# Fitting a nanobody to an acylphosphatase

Our starting design was a 125-residue nanobody, set against the helical face of an acylphosphatase from Methanoregulaceae. Every structure and outcome here comes from a computer model's assessment of the interface, and none was measured in a laboratory.

The target: MKKVLVRVRGRVQGVGFRYFVRDAAMIHGVTGWVKNNPDGSVSVAASGEEGILRDFLQDLWAKDDPIIRVNAMHTEWHDADNPGEGFEIRR

The starting nanobody: EVQLVESGGGLVQPGGSLRLSCAASGFTFSDYKMSWVRQAPGKGLEWIGRIESDGSASYNPSLKSLVTISRDNSKNTLYLQMNSLRAEDTATYYCAKPPGPDSSGSSSGPSRIYWGQGTTVTVSS

Here is the predicted structure of the unmutated complex.
């Protein structure tokens, strides 16, 4: 069981990215949250098995999306004891 | 054109069983993980499970004893078997396709997440 903390930069606010992140988390069974930051970046916290989290992180690049554009992603990995429940969009 | 069409929903009595199907087209089904998700009335989405291209499955621990996910790659069809159904299992059930294929390194970039229209299961006397 792992946890990742992710900071995503690019055209990621006001373009549906947080909803895309929630949907990706939901289809992989990842728990956590996503929020916009004041500086224009987006923060994501996600918990799950490492292989699932790696699939999830690859999806976050949103390649070939006509509106969302991810330019950079900074990821920190941690051990975790227990996942939370669900995946929420924080405002 | 990616299409996912769920079927098999309906009215079922408590304690009953039901098998849902998801017919997939417009992509190489055998290359993709697939997921089942449900939404009970007035509630958020709840993850049921995910099946790998090779047929191995992972489940929501809360539902593991009640559900089995399988796939038939020759028919491009995903299945959800549900047993011992209760009123709390009343929901719309969706299949979903992730953006990228199961194998890493595919030359295709990630596509969009695709959801089916859903099929409704009602568990009631």
């Amino acid at each position: 069981m792992k946890k990742v903390l992710v900071r995503v930069r690019g055209r990621v606010q006001g373009v549906g990215f947080r909803y895309f992140v929630r949907d990706a988390a939901m289809i992989h069974g990842v728990t956590g949250w996503v929020k916009n930051n004041p500086d224009g970046s987006v923060s994501v916290a996600a918990s799950g098995e490492e292989g699932i989290l790696r699939d999830f992180l690859q999806d976050l690049w949103a390649k070939d999306d006509p509106i969302i554009r991810v330019n950079a992603m900074h990821t920190e990995w941690h051990d975790a004891d227990n996942p939370g429940e669900g995946f929420e969009i924080r405002r | 054109e990616v299409q996912l069409v769920e079927s098999g929903g309906g009215l079922v009595q408590p304690g009953g069983s039901l098998r849902l199907s998801c017919a997939a087209s417009g992509f190489t089904f055998s290359d993709y993980k697939m997921s089942w998700v449900r939404q009970a009335p007035g509630k958020g989405l709840e993850w049921i499970g995910r099946i790998e291209s090779d047929g191995s499955a992972s489940y929501n621990p809360s539902l593991k004893s009640l559900v089995t996910i399988s796939r038939d790659n020759s028919k491009n069809t995903l299945y959800l078997q549900m047993n011992s159904l209760r009123a709390e299992d009343t929901a719309t059930y969706y299949c979903a396709k992730p953006p990228g294929p199961d194998s890493s390194g595919s030359s295709s970039g990630p596509s969009r997440i695709y959801w089916g229209q859903g099929t409704t299961v009602t568990v009631s006397s």

Residues are numbered sequentially along each chain, without an antibody numbering scheme. At the centre of the site lay the target's Ile27, surrounded by the binder's Ser35, Trp47, Ala96, Ile113 and Trp115, with Ser35 and Trp47 also hydrogen bonding to its backbone. Next door, framework residues Val37 and Leu45 covered target Met26.

On one flank, the binder's Lys33 and Arg50 formed salt bridges with target Asp55. On the other, Pro99 in CDR3 rested against target Phe20 and Asp59.

## 1. Ser58→Asp

With Ser58→Asp in CDR2, predicted affinity rose. The serine had no stable partner, whereas the aspartate lay against target Ile52, and farther away binder Trp115 gained a hydrogen bond to target Asp23. A carboxylate is an unlikely match for isoleucine, so the local contact does not readily explain the gain. Asp58 was carried forward.

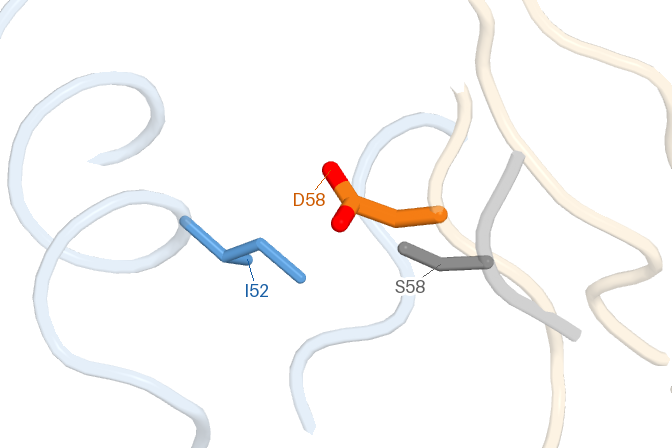
Ser58→Asp beside target Ile52, with the old side chain in gray, the new one in orange and the target in blue. These views use one predicted model apiece and draw its polar contacts as dashes; some don't hold up in repeat predictions, and the text doesn't count them.

## 2. Arg50→Tyr and Glu52→Lys

Pairing Arg50→Tyr with Glu52→Lys in CDR2 gave a better predicted binder. Arginine had hydrogen bonded to target His28 and paired with Asp55. Tyrosine leaned on both and hydrogen bonded to Asp55, while Lys52 formed a salt bridge to that aspartate from a previously idle position. Binder Lys33 moved its salt bridge to target Asp59 and engaged His28.

Exchanging an acid for a base plausibly suited this acidic patch, though the credit cannot be divided. Both substitutions were kept.

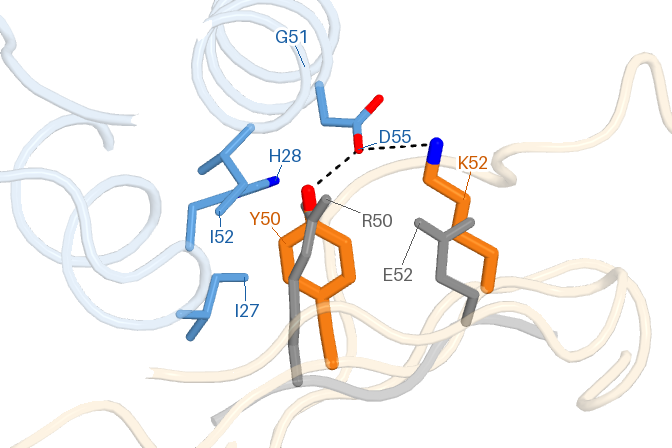
Arg50→Tyr and Glu52→Lys, with target His28, Ile52 and Asp55.

## 3. Asp58→Met and Ile113→Leu

Predicted binding was weaker with Asp58→Met in CDR2 and Ile113→Leu in CDR3. Methionine removed a negative charge near target Asp55 and reached Gly51 as well as Ile52. Leucine kept target Asp23 and Ile27 but traded Phe20 and Ala24 for Met26, and the binder's Leu45 and Trp47 lost their packing against Met26 and Ile27, respectively. That disturbance may have outweighed any relief of repulsion. Neither change was retained.

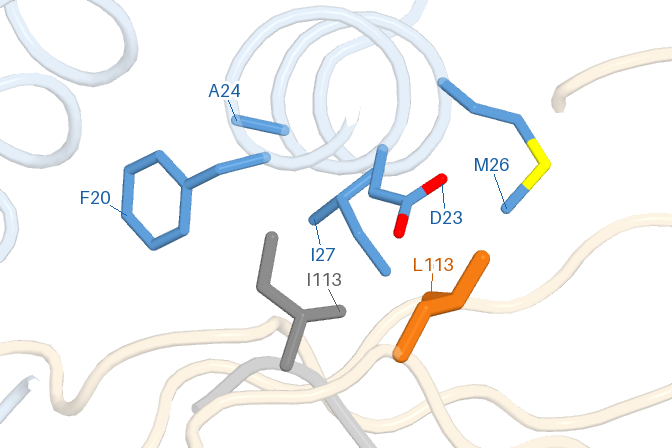
Ile113→Leu among target Phe20, Asp23, Ala24, Met26 and Ile27.

## 4. Ser35→Gly, Ala96→Val and Lys97→Ser

This variant combined Ser35→Gly in CDR1 with Ala96→Val and Lys97→Ser in CDR3, and predicted affinity fell sharply. Glycine gave up the serine's hold on target Ile27, hydrogen bond included, and binder Trp47 let go of that residue too. Val96 still touched Ile27, while Ser97 lost the lysine's marginal contact. The missing bonds to the target backbone are a likely cause, although no substitution was isolated. The variant was discarded.

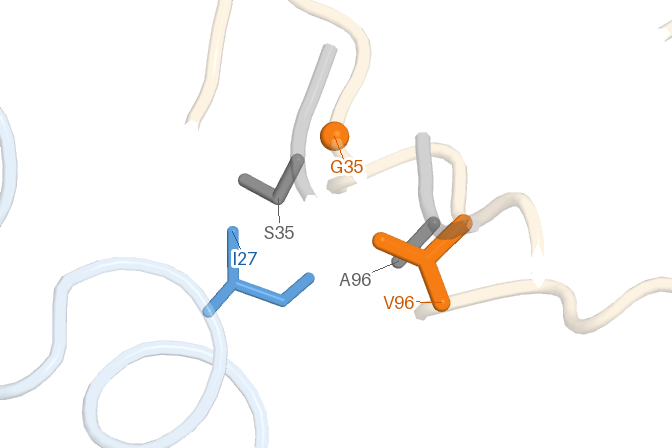
Ser35→Gly and Ala96→Val around target Ile27.

## 5. Ser104→Gly

Ser104→Gly in CDR3 left predicted affinity essentially unchanged. Neither residue made lasting contact with the target, so there was apparently little to lose by removing the side chain. The best design so far kept its serine.

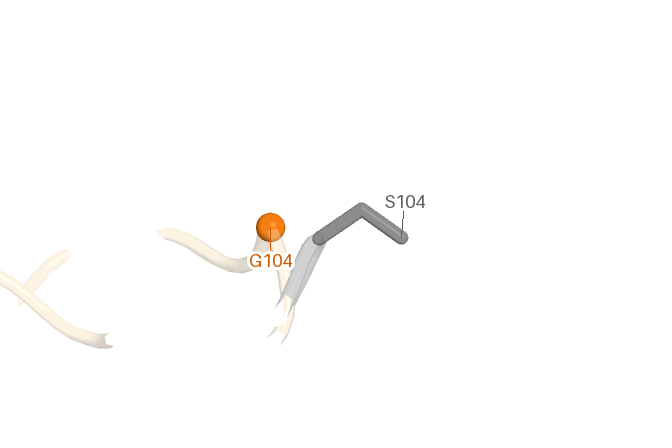
Ser104→Gly, with no target residue near enough to be drawn.

## 6. Tyr50→Val

On its own, Tyr50→Val in CDR2 made a far poorer predicted binder. Tyrosine had spanned target His28 and Asp55 and hydrogen bonded to the latter, but the short valine held neither. Binder Lys33 also lost its hydrogen bond to His28 and switched from Asp59 back to Asp55. This suggests that the tyrosine both filled space and helped organize its neighbours, and it stayed.

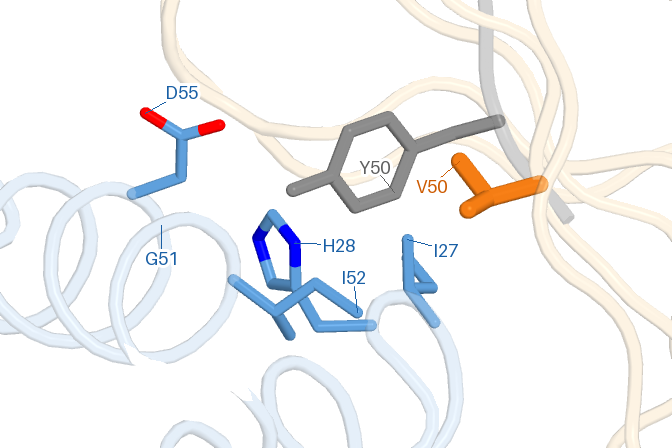
Tyr50→Val facing target His28, Ile52 and Asp55.

## 7. Pro98→Ala, Gly100→Ala and Arg112→Lys

When CDR3 received Pro98→Ala, Gly100→Ala and Arg112→Lys, predicted affinity increased. Before and after, position 98 only grazed target Ile27 and Asp59, and position 100 only Asp59. Lys112 brushed target Phe20, where arginine had lacked a regular partner.

The clearer changes lay elsewhere: binder Val37 met target Met26, Tyr50 reached Ile52, and Ser111 shifted its packing from Asp64 to Phe20. Replacing proline and glycine alters the shapes a backbone can adopt, so the loop may have settled more comfortably. All three substitutions entered the best design so far.

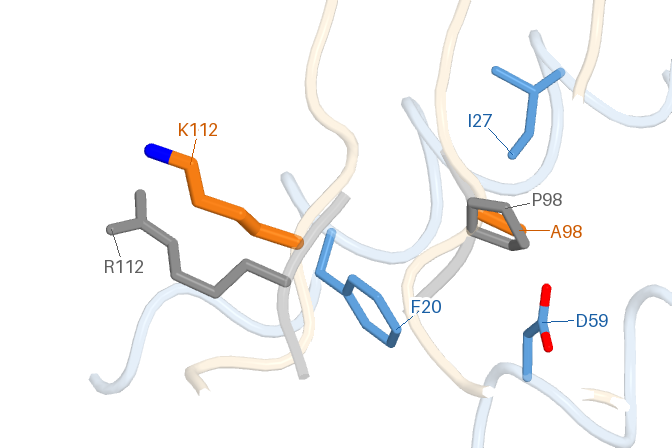
Pro98→Ala and Arg112→Lys, with target Phe20, Ile27 and Asp59.

## 8. Pro99→Glu

Pro99→Glu in CDR3 made predicted binding much weaker. Glutamate kept the proline's contacts with target Phe20 and Asp59, and even added contact with Ala62 and hydrogen bonds to Asp59 and Lys63. But it put a negative charge beside Asp59, and binder Ser111 lost its hold on Phe20 and its bond to Ala62. Repulsion and a less rigid loop probably cost more than the extra contacts returned. Proline remained.

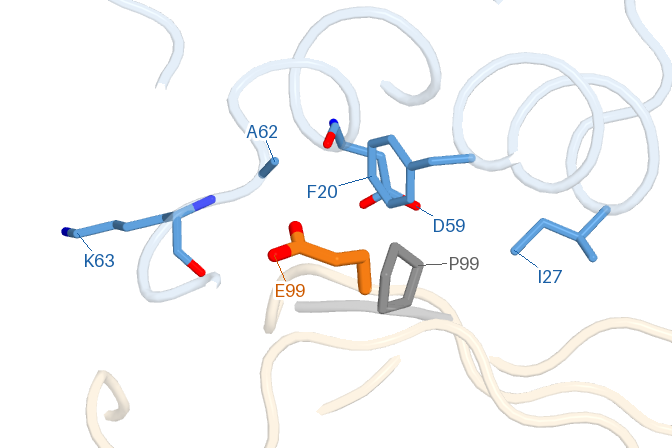
Pro99→Glu near target Phe20, Asp59, Ala62 and Lys63.

## 9. Ser35→Arg and Ala98→Leu

The variant carrying Ser35→Arg in CDR1 and Ala98→Leu in CDR3 was far inferior by the score. It could not be placed reliably on the target, so its contacts are unknown. Serine had fitted closely against target Ile27, with Ala98 at the fringe of the same residue, and larger side chains may simply have lacked room. Both were dropped.

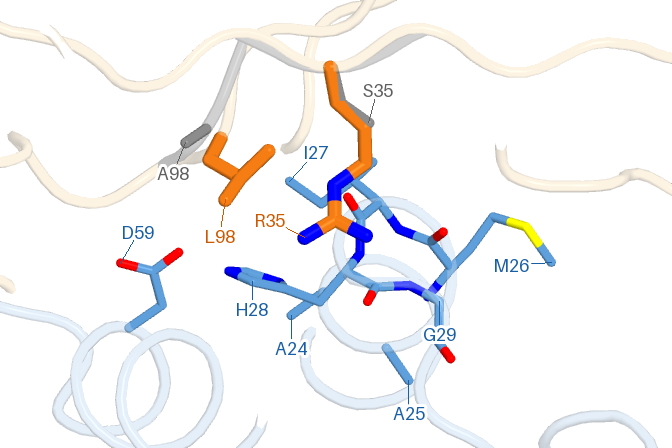
Ser35→Arg and Ala98→Leu laid onto the earlier design's pose, near target Met26, Ile27, His28 and Asp59.

## 10. Ile113→Val

Predicted affinity held about level after Ile113→Val in CDR3. The smaller residue stayed against target Asp23 and Ile27 but no longer reached Phe20 or Ala24, while binder Lys33 gained a hydrogen bond to the backbone of target Asp55. The isoleucine's extra reach therefore seemed dispensable, but valine was not adopted.

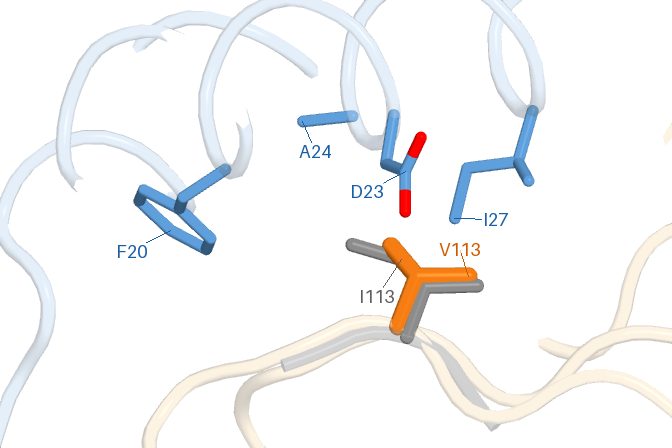
Ile113→Val beside target Phe20, Asp23, Ala24 and Ile27.

## 11. Tyr50→Arg and Lys52→Arg

With Tyr50→Arg and Lys52→Arg in CDR2, predicted affinity decreased. Both arginines formed salt bridges with target Asp55. However, the tyrosine's snug fit against His28, Ile52 and Asp55 disappeared, as did the hydrogen bond from binder Lys33 to His28. More charge pairing apparently could not replace the aromatic ring, so Tyr50 and Lys52 stayed.

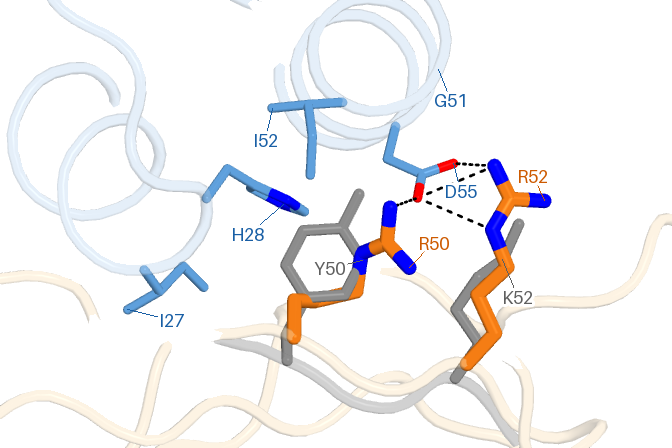
Tyr50→Arg and Lys52→Arg, with target His28, Ile52 and Asp55.

## 12. Ile113→Met

Ile113→Met produced a comparable predicted binder. This CDR3 methionine retained target Asp23 and Ile27, exchanged Phe20 and Ala24 for Met26, and hydrogen bonded to Asp23 through its own backbone. Some framework contacts with Met26 and Ile27 were lost. Since leucine had made a similar exchange, that shift alone seems insufficient to explain variant 3. Isoleucine was retained.

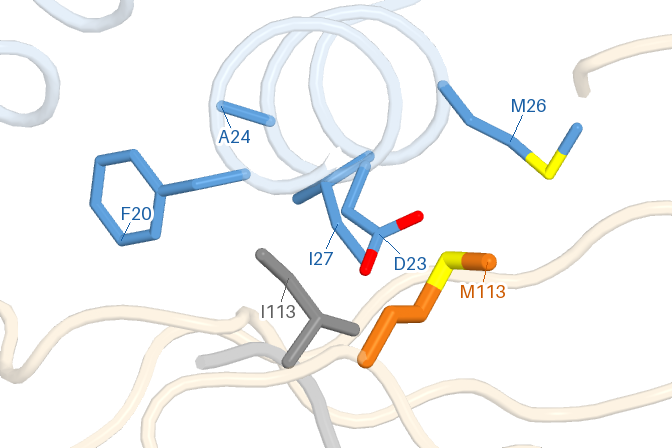
Ile113→Met among target Phe20, Asp23, Ala24, Met26 and Ile27.

## 13. Ser106→Leu, Ser107→Ala and Ser111→Arg

Together, Ser106→Leu, Ser107→Ala and Ser111→Arg in CDR3 made little difference to predicted binding. Positions 106 and 107 withdrew from target Asp64. Arg111 gave up the serine's contacts with Phe20 and Ala62, but formed a salt bridge with Asp65 and bonded to the backbone of Lys63 and Asp64. Gains and losses along this target loop may have cancelled. The serines stayed.

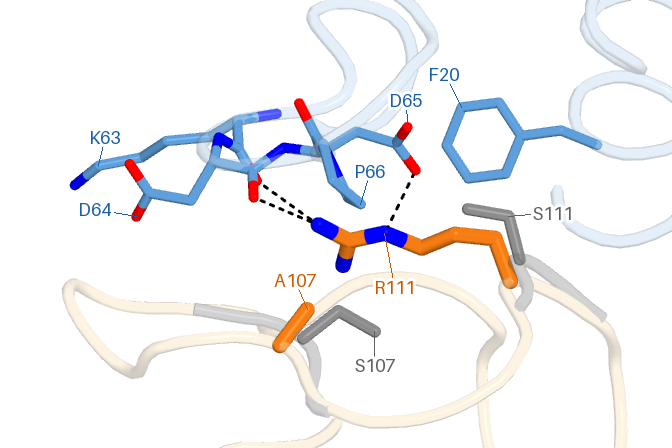
Ser111→Arg and Ser107→Ala near target Lys63, Asp64 and Asp65, with the old binder laid onto the new pose.

## 14. Tyr50→Phe

After Tyr50→Phe in CDR2, predicted affinity fell. Phenylalanine lacks only the hydroxyl, and its ring still lay against target His28 and Ile52, but both the packing and the hydrogen bond with Asp55 were gone. Valine had cost more in an earlier design, which suggests that ring and hydroxyl each contributed. Tyrosine was kept.

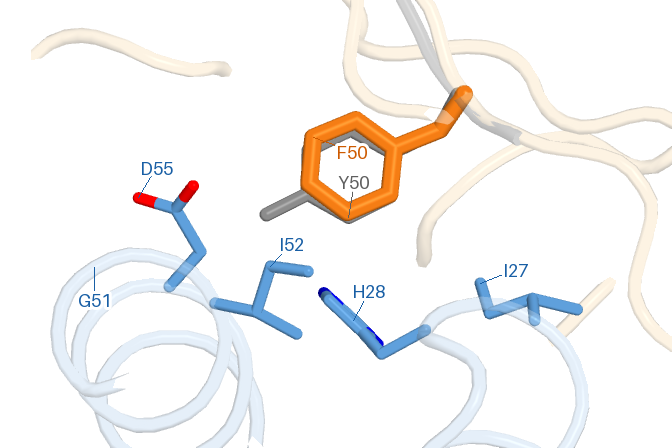
Tyr50→Phe against target His28, Ile52 and Asp55.

## 15. Ala96→Asp, Ser107→His and Ser111→Tyr

The CDR3 combination of Ala96→Asp, Ser107→His and Ser111→Tyr was a poorer predicted binder. Asp96, like the alanine, only skimmed target Ile27, and His107 lost the serine's backbone hydrogen bond to Asp64. Tyr111 lay along target Asp64, Asp65 and Pro66, leaving Phe20 and Ala62. Binder Ser35 also lost its bond to Ile27. A charge beside that hydrophobic residue may have been costly, but any of the changes could share the blame, and none was kept.

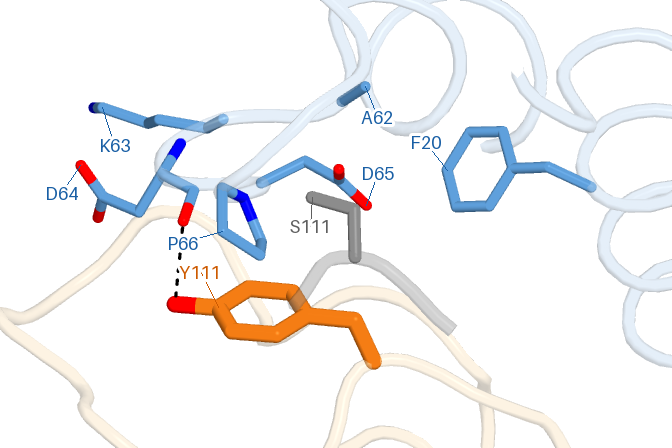
Ser111→Tyr with target Phe20 and the loop from Ala62 to Pro66.

## 16. Lys52→Arg, Ser107→His and Ile113→Asn

Predicted affinity decreased when Lys52→Arg in CDR2 joined Ser107→His and Ile113→Asn in CDR3. Arginine preserved the salt bridge to target Asp55, while histidine touched Asp64 without the former hydrogen bond. Asparagine bonded to the backbone of target Asp23 and stayed against Ile27, but lost Phe20 and Ala24. A polar amide may suit that largely nonpolar spot poorly, though it was not tested alone. The best design so far stood.

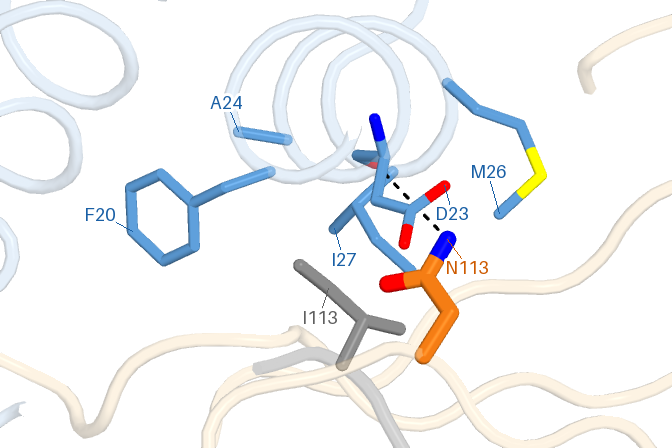
Ile113→Asn near target Phe20, Asp23, Ala24 and Ile27.

## 17. Ala98→Lys, Pro99→Arg and Ile113→Asn

With Ala98→Lys, Pro99→Arg and Ile113→Asn in CDR3, predicted affinity fell steeply. No trustworthy arrangement of the complex emerged, so there were no new contacts to interpret. Pro99 and Ile113 had covered the target's surface around Phe20 and Ile27, where long charged chains and an amide plausibly fitted badly despite the nearby acids. The variant was set aside.

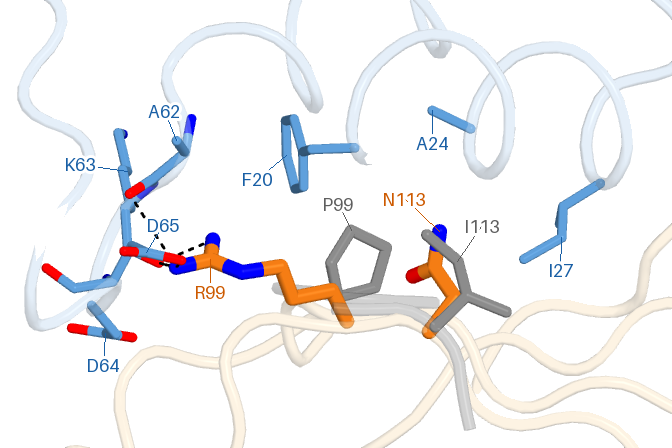
Ile113→Asn and Pro99→Arg, with target Phe20, Ala24, Ile27 and the loop from Ala62 to Asp65.

## The resulting design and what the target wants

The overall best was variant 7, a far better predicted binder than the starting nanobody, with a confidently modelled interface. It carried Arg50→Tyr, Glu52→Lys, Ser58→Asp, Pro98→Ala, Gly100→Ala and Arg112→Lys.

Its sequence: EVQLVESGGGLVQPGGSLRLSCAASGFTFSDYKMSWVRQAPGKGLEWIGYIKSDGSADYNPSLKSLVTISRDNSKNTLYLQMNSLRAEDTATYYCAKAPAPDSSGSSSGPSKIYWGQGTTVTVSS

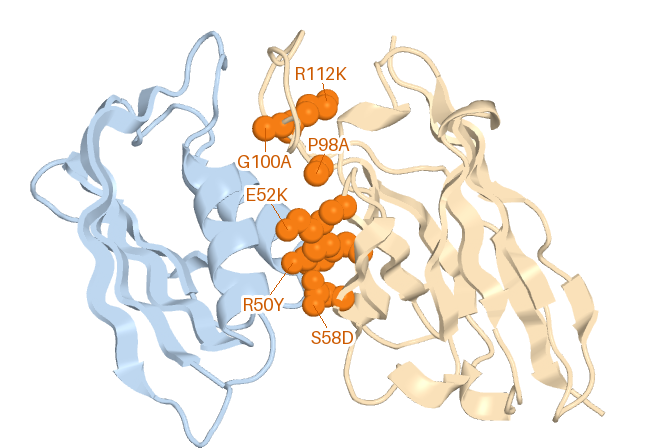
The whole final complex, with the target in pale blue, the binder in pale orange and the side chains that differ from the start as orange spheres.

So what did this target want? At the centre, the predictions favored a hydrophobic cover for target Met26 and Ile27, supplied by binder Val37, Leu45, Trp47, Ile113 and Trp115, with Trp47 and a small Ser35 bonding to the Ile27 backbone. Position 113 accepted isoleucine, valine or methionine about equally.

Along the acidic helix, they favored tyrosine at binder position 50, its ring against target His28 and Ile52 and its hydroxyl available to Asp55. Beside it, binder Lys52 and Lys33 paired with target Asp55 and Asp59. Aspartate beat serine at binder position 58, for reasons that remained unclear. In CDR3, the preferred arrangement had Pro99 between alanines, resting on target Phe20 and Asp59, while Ser107 and Ser111 met the target loop in a region that tolerated some change.

The predictions argued against removing the ring or hydroxyl of Tyr50 and against placing glutamate at position 99. Less certainly, because the substitutions came in groups, they disfavored removing or enlarging the Ser35 side chain and crowding target Ile27 with charged or strongly polar groups. Extra hydrogen bonds and salt bridges did not by themselves ensure stronger predicted binding.